Engineer: The target is a TonB C-terminal domain-containing protein from Capnocytophaga: MLNSCNSIKNHKNKEMTISKFYDVDSVLMFENRSKNGEWIKSMWYTKEGKKYKFQLFPYEQQVKIFENQKDYDSFLLKNHRDIDYDFVGTYHVRLLVSKKGEIIDGRVIRKTQGCQPCDTLALQTIEIMKKKVKAVMYNKKANATTTIRIPFGKVYGKIKSY

The starting binder is a nanobody, numbered sequentially: QVQLVETGGGLVQAGGSLRLSCAASGNLSSILLVGWFRQAPGKQRELVAAITNDGVTGYADSVKGRFTISRDNTKGSVYLQMNSLKPEDTAVYYCAASEDLDLYGYGAYWGRGTQVTVSS

Co-folded model of the target and the binder:
Amino acid sequence: MLNSCNSIKNHKNKEMTISKFYDVDSVLMFENRSKNGEWIKSMWYTKEGKKYKFQLFPYEQQVKIFENQKDYDSFLLKNHRDIDYDFVGTYHVRLLVSKKGEIIDGRVIRKTQGCQPCDTLALQTIEIMKKKVKAVMYNKKANATTTIRIPFGKVYGKIKSY
Amino acid sequence: QVQLVETGGGLVQAGGSLRLSCAASGNLSSILLVGWFRQAPGKQRELVAAITNDGVTGYADSVKGRFTISRDNTKGSVYLQMNSLKPEDTAVYYCAASEDLDLYGYGAYWGRGTQVTVSS
Repeated sequence: MLNSCNSIKNHKNKEMTISKFYDVDSVLMFENRSKNGEWIKSMWYTKEGKKYKFQLFPYEQQVKIFENQKDYDSFLLKNHRDIDYDFVGTYHVRLLVSKKGEIIDGRVIRKTQGCQPCDTLALQTIEIMKKKVKAVMYNKKANATTTIRIPFGKVYGKIKSY
Repeated sequence: QVQLVETGGGLVQAGGSLRLSCAASGNLSSILLVGWFRQAPGKQRELVAAITNDGVTGYADSVKGRFTISRDNTKGSVYLQMNSLKPEDTAVYYCAASEDLDLYGYGAYWGRGTQVTVSS
């Protein structure tokens, strides 16, 4: 559990820590700042260079993107382009959601290897989510993040929701 | 690829203390967040405490000031120190780990749980 966070050692002013988190392509996604183990702020960076504060530590569910798995499956059936050859896989996407429930950004953080066309298709599905989906925010005072899975192959009718 | 085993549960009188341990094995390089959940009989599972791989902690309001989450960077273990225990803390406690900083999201790993019983 110790090596996926790139703490900058020269920030050891005894009490401050800056941690950087990257997408699947090693592009900076967000930074987390803490002091004495206590959260101070989290800052999301879009690939276009825009910055957004968000709440890192939701101790209750902060946001719901789809009401349930069937609602998500219906969205995928209508909007997600799948592949037409023998590959089964999943792309894990971290979404930044505004305090008003708008999906601001989505970054692939983990993926099943072996499907180059899936990279583009996953991004297209994320863009459709940004246009068509309004999340339910349980904490309307802060932007939040959550993860979802974008499936590929003939499995997304068979993969149970997490 | 990641297996979690909780230990340290048991029976304790109200006002007492317990320390739970979550031992992690397997490929730990991608784990960013570890948390403790609990589930009492007939109730939904609830988050109790969480800690990031860089040591940022958070707690449910019901346990603030009584419970402390910590980790041992050398062993990769995560601990929950539970003080001033109350009968309402009685539950099965689960360790969970996430590669995604989202214990409510996809891909979280879960332990089998350890029973904590607080008697009056």

How does it sit?

Analyst: All structures and outcomes here are computed, not measured. CDR2 lies against target Ser19, Gly37, Trp39 and Phe57. CDR3 reaches target Phe21 and Phe30, hydrogen-bonds to its Arg94 and Thr147, and forms salt bridges with its Arg110.

Engineer: Binder Ala50 rests against target Phe57. Does aspartate in its place make a better or worse binder?

Analyst: A far worse one, by prediction. The mutant has no reliable pose, probably because burying a charge against an aromatic ring is costly.

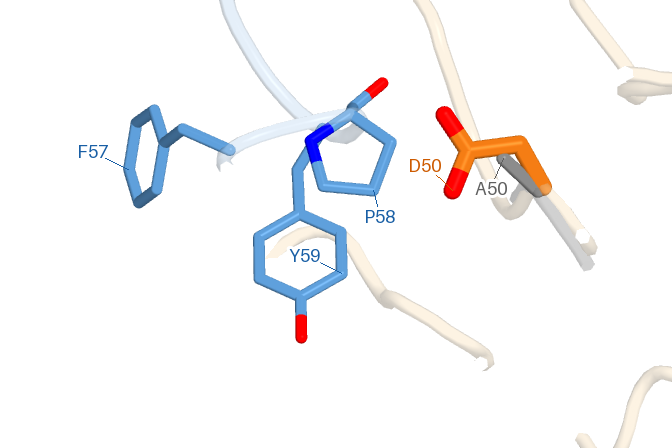
Aspartate in place of Ala50 near target Phe57, with the old side chain gray, the new orange and target residues blue. Each close-up shows one of several predicted models, with close polar atoms joined by dashes; the discussion ignores those that don't recur across predictions.

Engineer: Binder Asp102 hydrogen-bonds to target Thr147, backbone included. Would ordering asparagine there give me a better binder?

Analyst: No, a worse one is predicted, and its placement is uncertain. The shapes are similar, so those bonds may depend on the carboxylate's charge or its two acceptor oxygens.

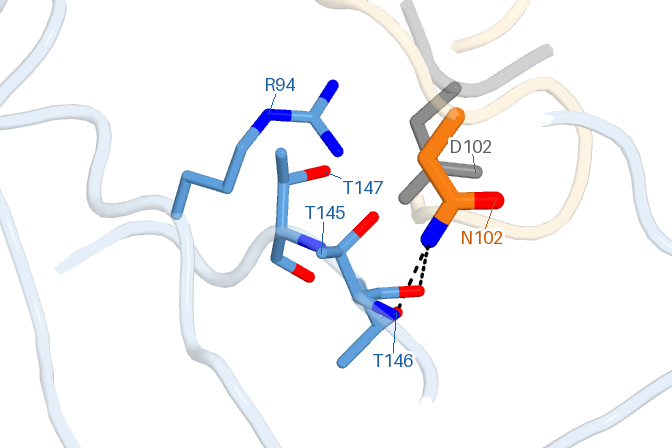
Asparagine in place of Asp102, with target Arg94 and Thr147.

Engineer: Binder Val56 touches target Trp39 and Phe57. Does isoleucine there sacrifice binding strength?

Analyst: No, predicted strength improves, and this becomes the current lead. Isoleucine keeps both contacts and adds target Asn32, Ser34 and Leu56. Its extra carbon seems to fill spare room.

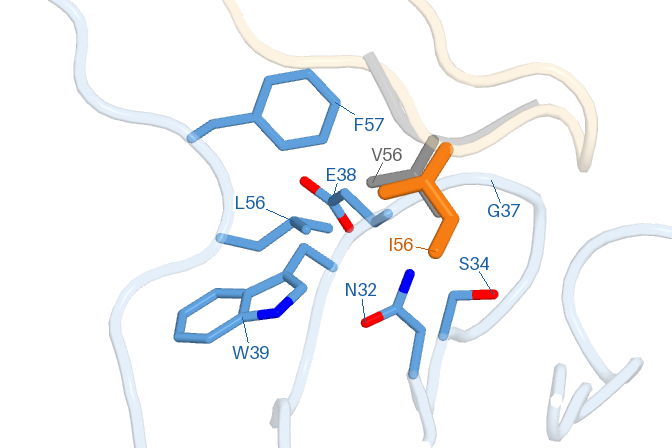
Isoleucine in place of Val56, with target Asn32, Ser34, Trp39 and Phe57.

Engineer: Binder Tyr106 lies against target Ile148 and Arg149. Is glutamate there likely to be stickier?

Analyst: No, predicted binding is about unchanged, so tyrosine stays. Glutamate forms a salt bridge with target Arg149 but loses Ile148, and the two effects may cancel.

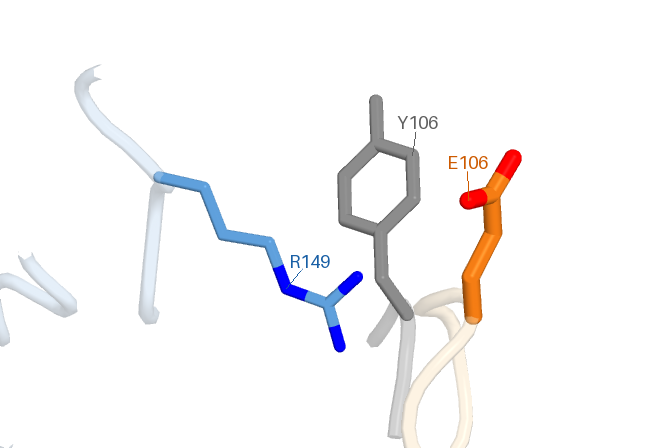
Glutamate in place of Tyr106 by target Arg149, with the old binder overlaid on the new pose.

Engineer: Binder Thr57 pairs backbone to backbone with target Gly37. Is serine there better or worse?

Analyst: Neither; it is predicted to be comparable, and threonine stays. The backbone bond survives, suggesting the methyl group adds little. Binder Ala50 also trades target Phe57 for target Tyr59.

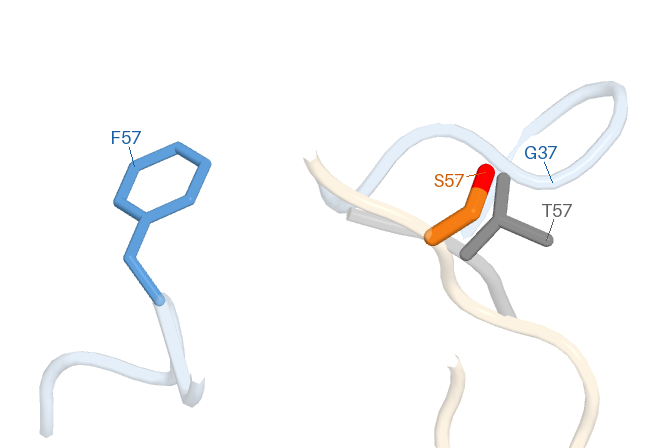
Serine in place of Thr57, with target Gly37 and Phe57.

Engineer: Binder Gly55 only grazes target Gly37. Would tyrosine there give me a better binder?

Analyst: No, an equivalent one is expected, so glycine remains. The ring finds nothing more to touch.

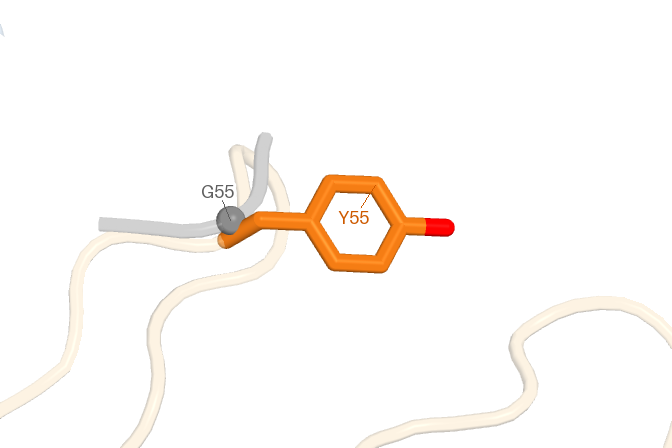
Tyrosine in place of Gly55, with no target residue near enough to draw.

Engineer: In the current lead, binder Leu101 contacts target Phe30 and Leu56. Does methionine there cost strength?

Analyst: No, computed strength improves, and methionine is carried forward. It meets target Phe21 while its backbone bonds to target Arg94. A flexible, nonpolar chain may fit this aromatic patch better than a branched one.

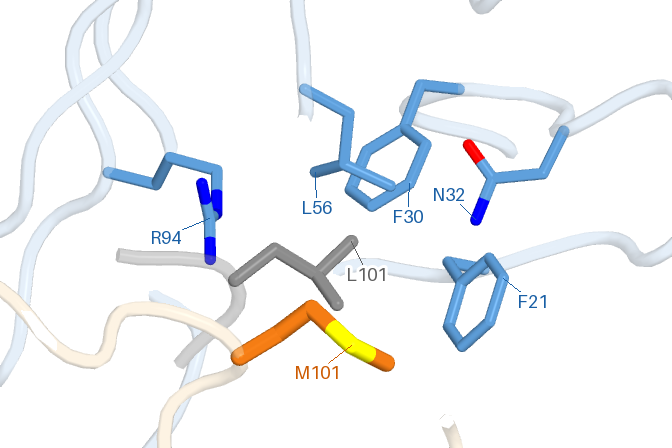
Methionine in place of Leu101, with target Phe21, Phe30 and Arg94.

Engineer: Is glutamine in place of that Met101 likely to be stickier?

Analyst: No, likely less sticky, so methionine stays. Glutamine loses target Phe21 and Arg94, touching only target Leu56. Its length is similar, but a polar amide probably suits the patch poorly.

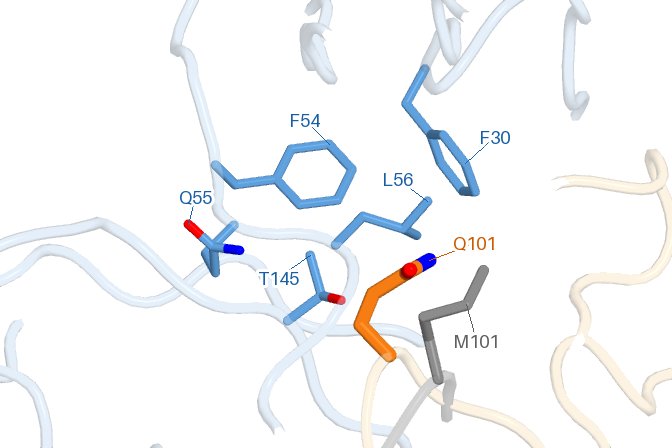
Glutamine in place of Met101 near target Phe30 and Leu56, with the old binder overlaid on the new pose.

Engineer: Binder Tyr104 lies along target Tyr59, Glu60 and Gln61, bonding to the first one's backbone. How does glycine there compare?

Analyst: It is predicted to be worse and is dropped. Glycine hardly reaches that loop, and a new contact between binder Phe37 and target Glu60 apparently cannot replace the lost side chain.

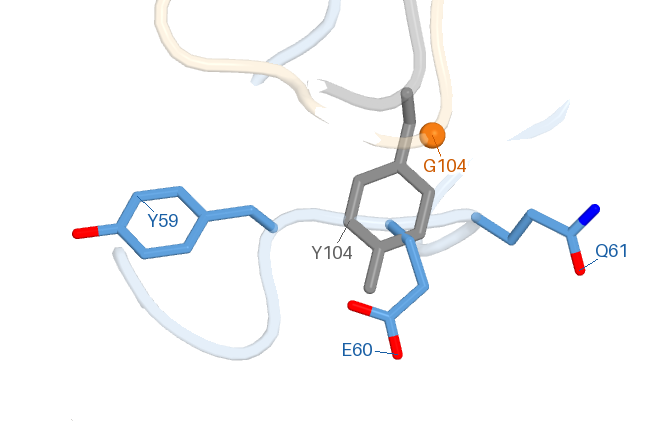
Glycine in place of Tyr104, with target Tyr59, Glu60 and Gln61.

Engineer: Would ordering asparagine in place of Tyr104, together with tyrosine in place of Thr57, give me a better binder? That threonine now bonds to the backbones of target Gly37 and Trp39.

Analyst: Yes, a far better one by prediction, and it becomes the current lead. The pose shifts. Binder Tyr57 keeps the backbone pairing, lies against target Gly37 and Glu38, and bonds to the backbone of target Asn36. Binder Asn104 touches target Pro58 and hydrogen-bonds to target Thr145 and Thr146.

Binder Lys64 gains a salt bridge with target Glu38, and binder Leu47 meets target Phe57 as binder Thr52 draws away from it. This mutant alone cannot divide the credit between its mutations.

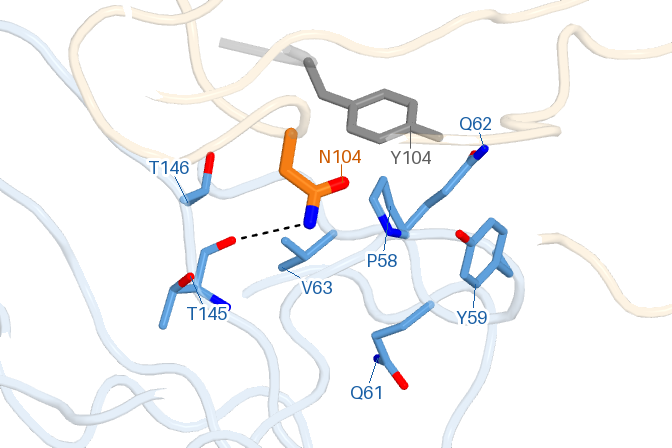
Asparagine in place of Tyr104, with target Pro58, Tyr59, Thr145 and Thr146.

Engineer: Binder Thr52 now just brushes target Phe57. Does serine there sacrifice strength?

Analyst: Yes, predicted strength falls sharply, so threonine stays. Serine has no stable target contact. Binder Leu47 also loses target Phe57, and the backbone bond between binder Tyr59 and target Tyr59 disappears. Threonine may help hold CDR2 in shape.

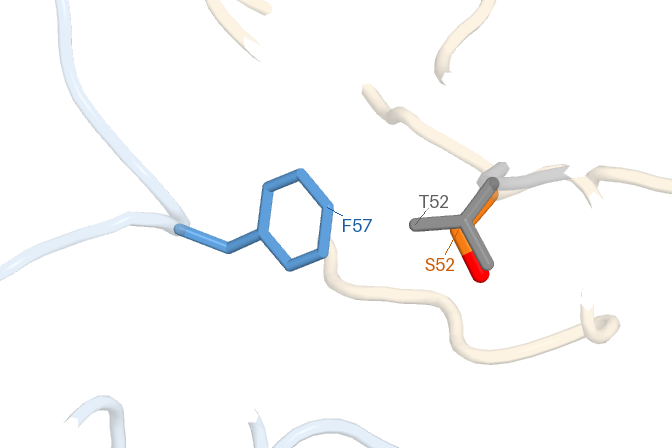
Serine in place of Thr52, with target Phe57.

Engineer: Binder Ile56 touches target Ser34 and Trp39, and binder Tyr57 lies along target Asn36 to Trp39. Is restoring valine and threonine, respectively, likely to be stickier?

Analyst: No, likely far less sticky, and the current lead stands. Valine keeps both contacts, while threonine keeps the backbone pairing but loses target Asn36 and Glu38. That hints at position 57, without isolating it.

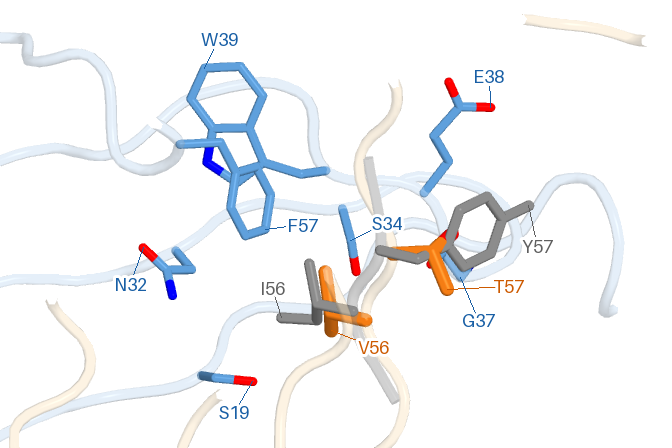
Valine in place of Ile56 and threonine in place of Tyr57, with target Ser34, Gly37, Glu38 and Trp39.

Engineer: Take leucine in place of Ile56 with serine in place of Met101, which now touches target Phe21, Phe30 and Arg94. Better or worse?

Analyst: Far worse in prediction, with no dependable pose, so neither is kept. Serine is probably too small and polar for the aromatic patch, and leucine branches differently. Either could be responsible.

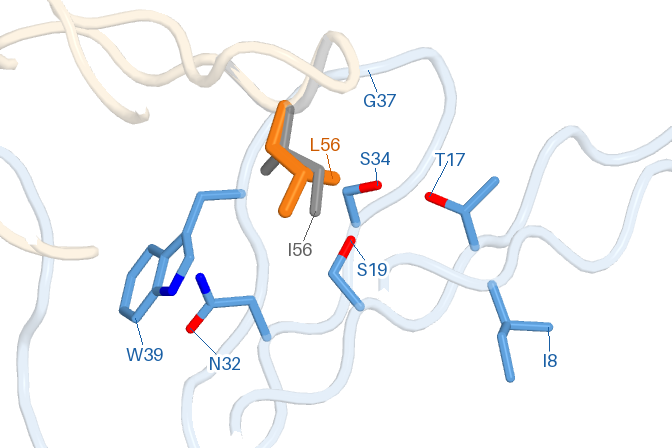
Leucine in place of Ile56, with target Asn32, Ser34 and Trp39.

Engineer: Would lysine in place of Gly55, still at the fringe of target Gly37, give me a better binder?

Analyst: No, a far worse one is predicted, and glycine stays. Lysine also just skims that residue, so the contacts do not explain the loss. Tyrosine was tolerated here, though before the pose shifted.

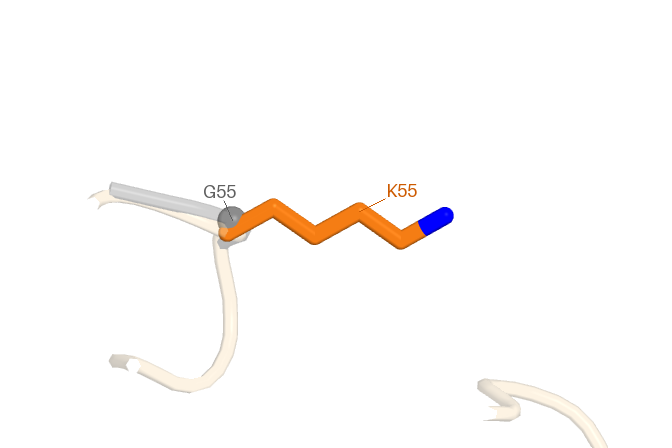
Lysine in place of Gly55, with no target residue near enough to draw.

Engineer: Binder Tyr59 makes a backbone hydrogen bond with target Tyr59. Does tryptophan at that binder position sacrifice strength?

Analyst: Yes, a great deal by prediction, so tyrosine remains. Tryptophan keeps the bond and adds contact with target Glu38. The larger ring may crowd that area, but the contacts show no clear cause.

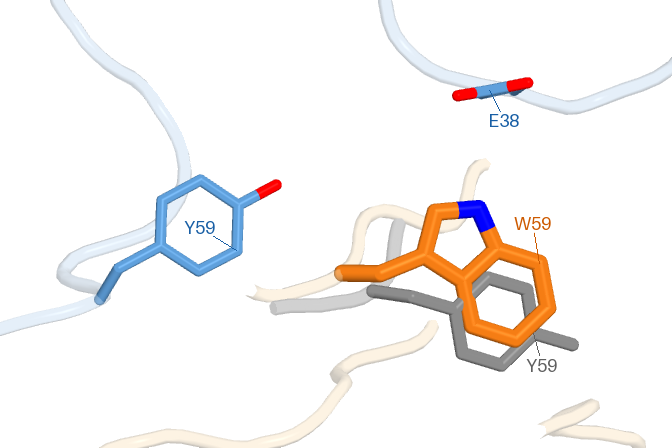
Tryptophan in place of binder Tyr59, with target Glu38 and Tyr59.

Engineer: Binder Asp100 forms a salt bridge with target Arg110, bonds through its backbone to target Arg94, and touches target Ile109 and Thr147. Is glycine there, plus leucine in place of the fringe residue Gly55, likely to be stickier?

Analyst: No, likely much less sticky, so both are dropped. Gly100 retains only a glancing contact with target Arg94, and binder Glu99 stops nestling against target Arg110. Leu55 hardly reaches the target. The lost acid is a plausible cause, but position 55 may contribute, given the lysine result.

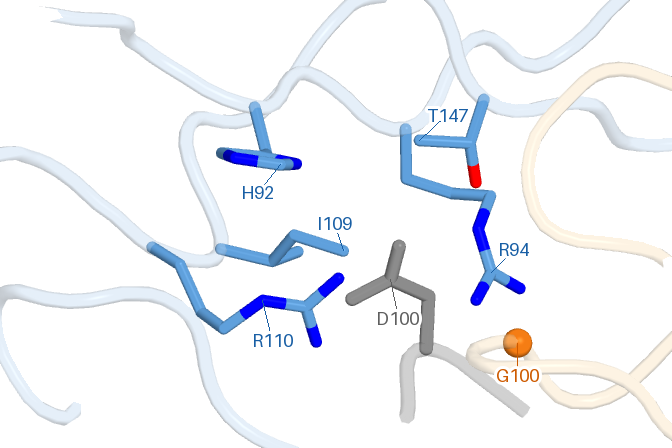
Glycine in place of Asp100, with target Arg94, Ile109, Arg110 and Thr147.

Engineer: Is threonine in place of Tyr57 on its own better or worse? The tyrosine spans target Asn36 to Trp39.

Analyst: Far worse, by prediction, and tyrosine stays. Backbone pairing with target Gly37 and Trp39 persists, but the Asn36 bond and Glu38 contact go, as does binder Lys64's salt bridge. This isolates Tyr57 as important to the current lead, probably because its ring covers surface that threonine cannot reach.

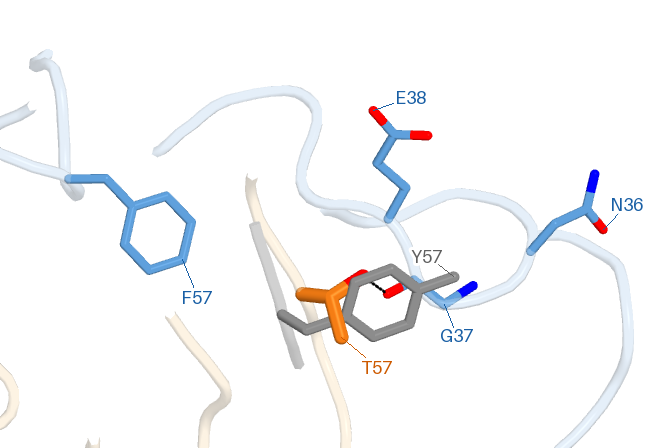
Threonine in place of Tyr57, with target Asn36, Gly37 and Glu38.

Engineer: Which design comes out best overall?

Analyst: The one carrying Ile56, Tyr57, Met101 and Asn104. It has a confidently modelled interface and is predicted to bind far better than the start: QVQLVETGGGLVQAGGSLRLSCAASGNLSSILLVGWFRQAPGKQRELVAAITNDGIYGYADSVKGRFTISRDNTKGSVYLQMNSLKPEDTAVYYCAASEDMDLNGYGAYWGRGTQVTVSS

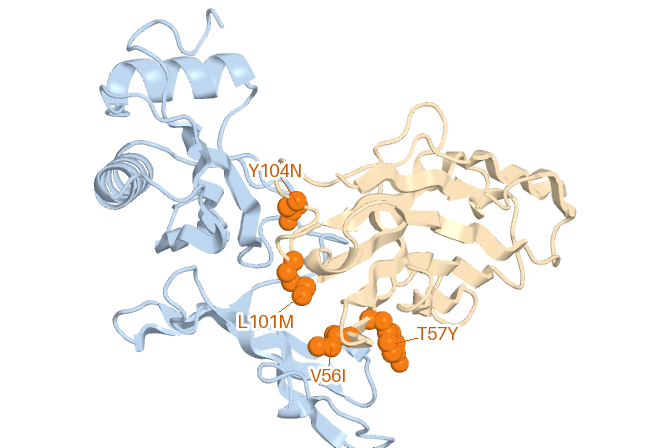
The final complex, with the target pale blue, the binder pale orange and the changed side chains as orange spheres.

Engineer: What does this target want from a binder?

Analyst: In CDR2, the predictions favor isoleucine at 56 against target Trp39, and tyrosine at 57 along target Asn36 to Glu38, on top of backbone pairing. Near target Phe57 they favor small, uncharged Ala50 and the retention of Thr52.

In CDR3, they favor flexible, nonpolar methionine at 101 against target Phe21 and Phe30, and aspartate at 102 for target Thr147. Binder Glu99 and Asp100 pair with target Arg110, and binder Asn104 bonds to target Thr145 and Thr146, though none of those three is assessed alone.

They argue against aspartate at binder position 50, lysine at 55, tryptophan at 59, polar residues at 101, a neutral amide at 102 and glycine at 104.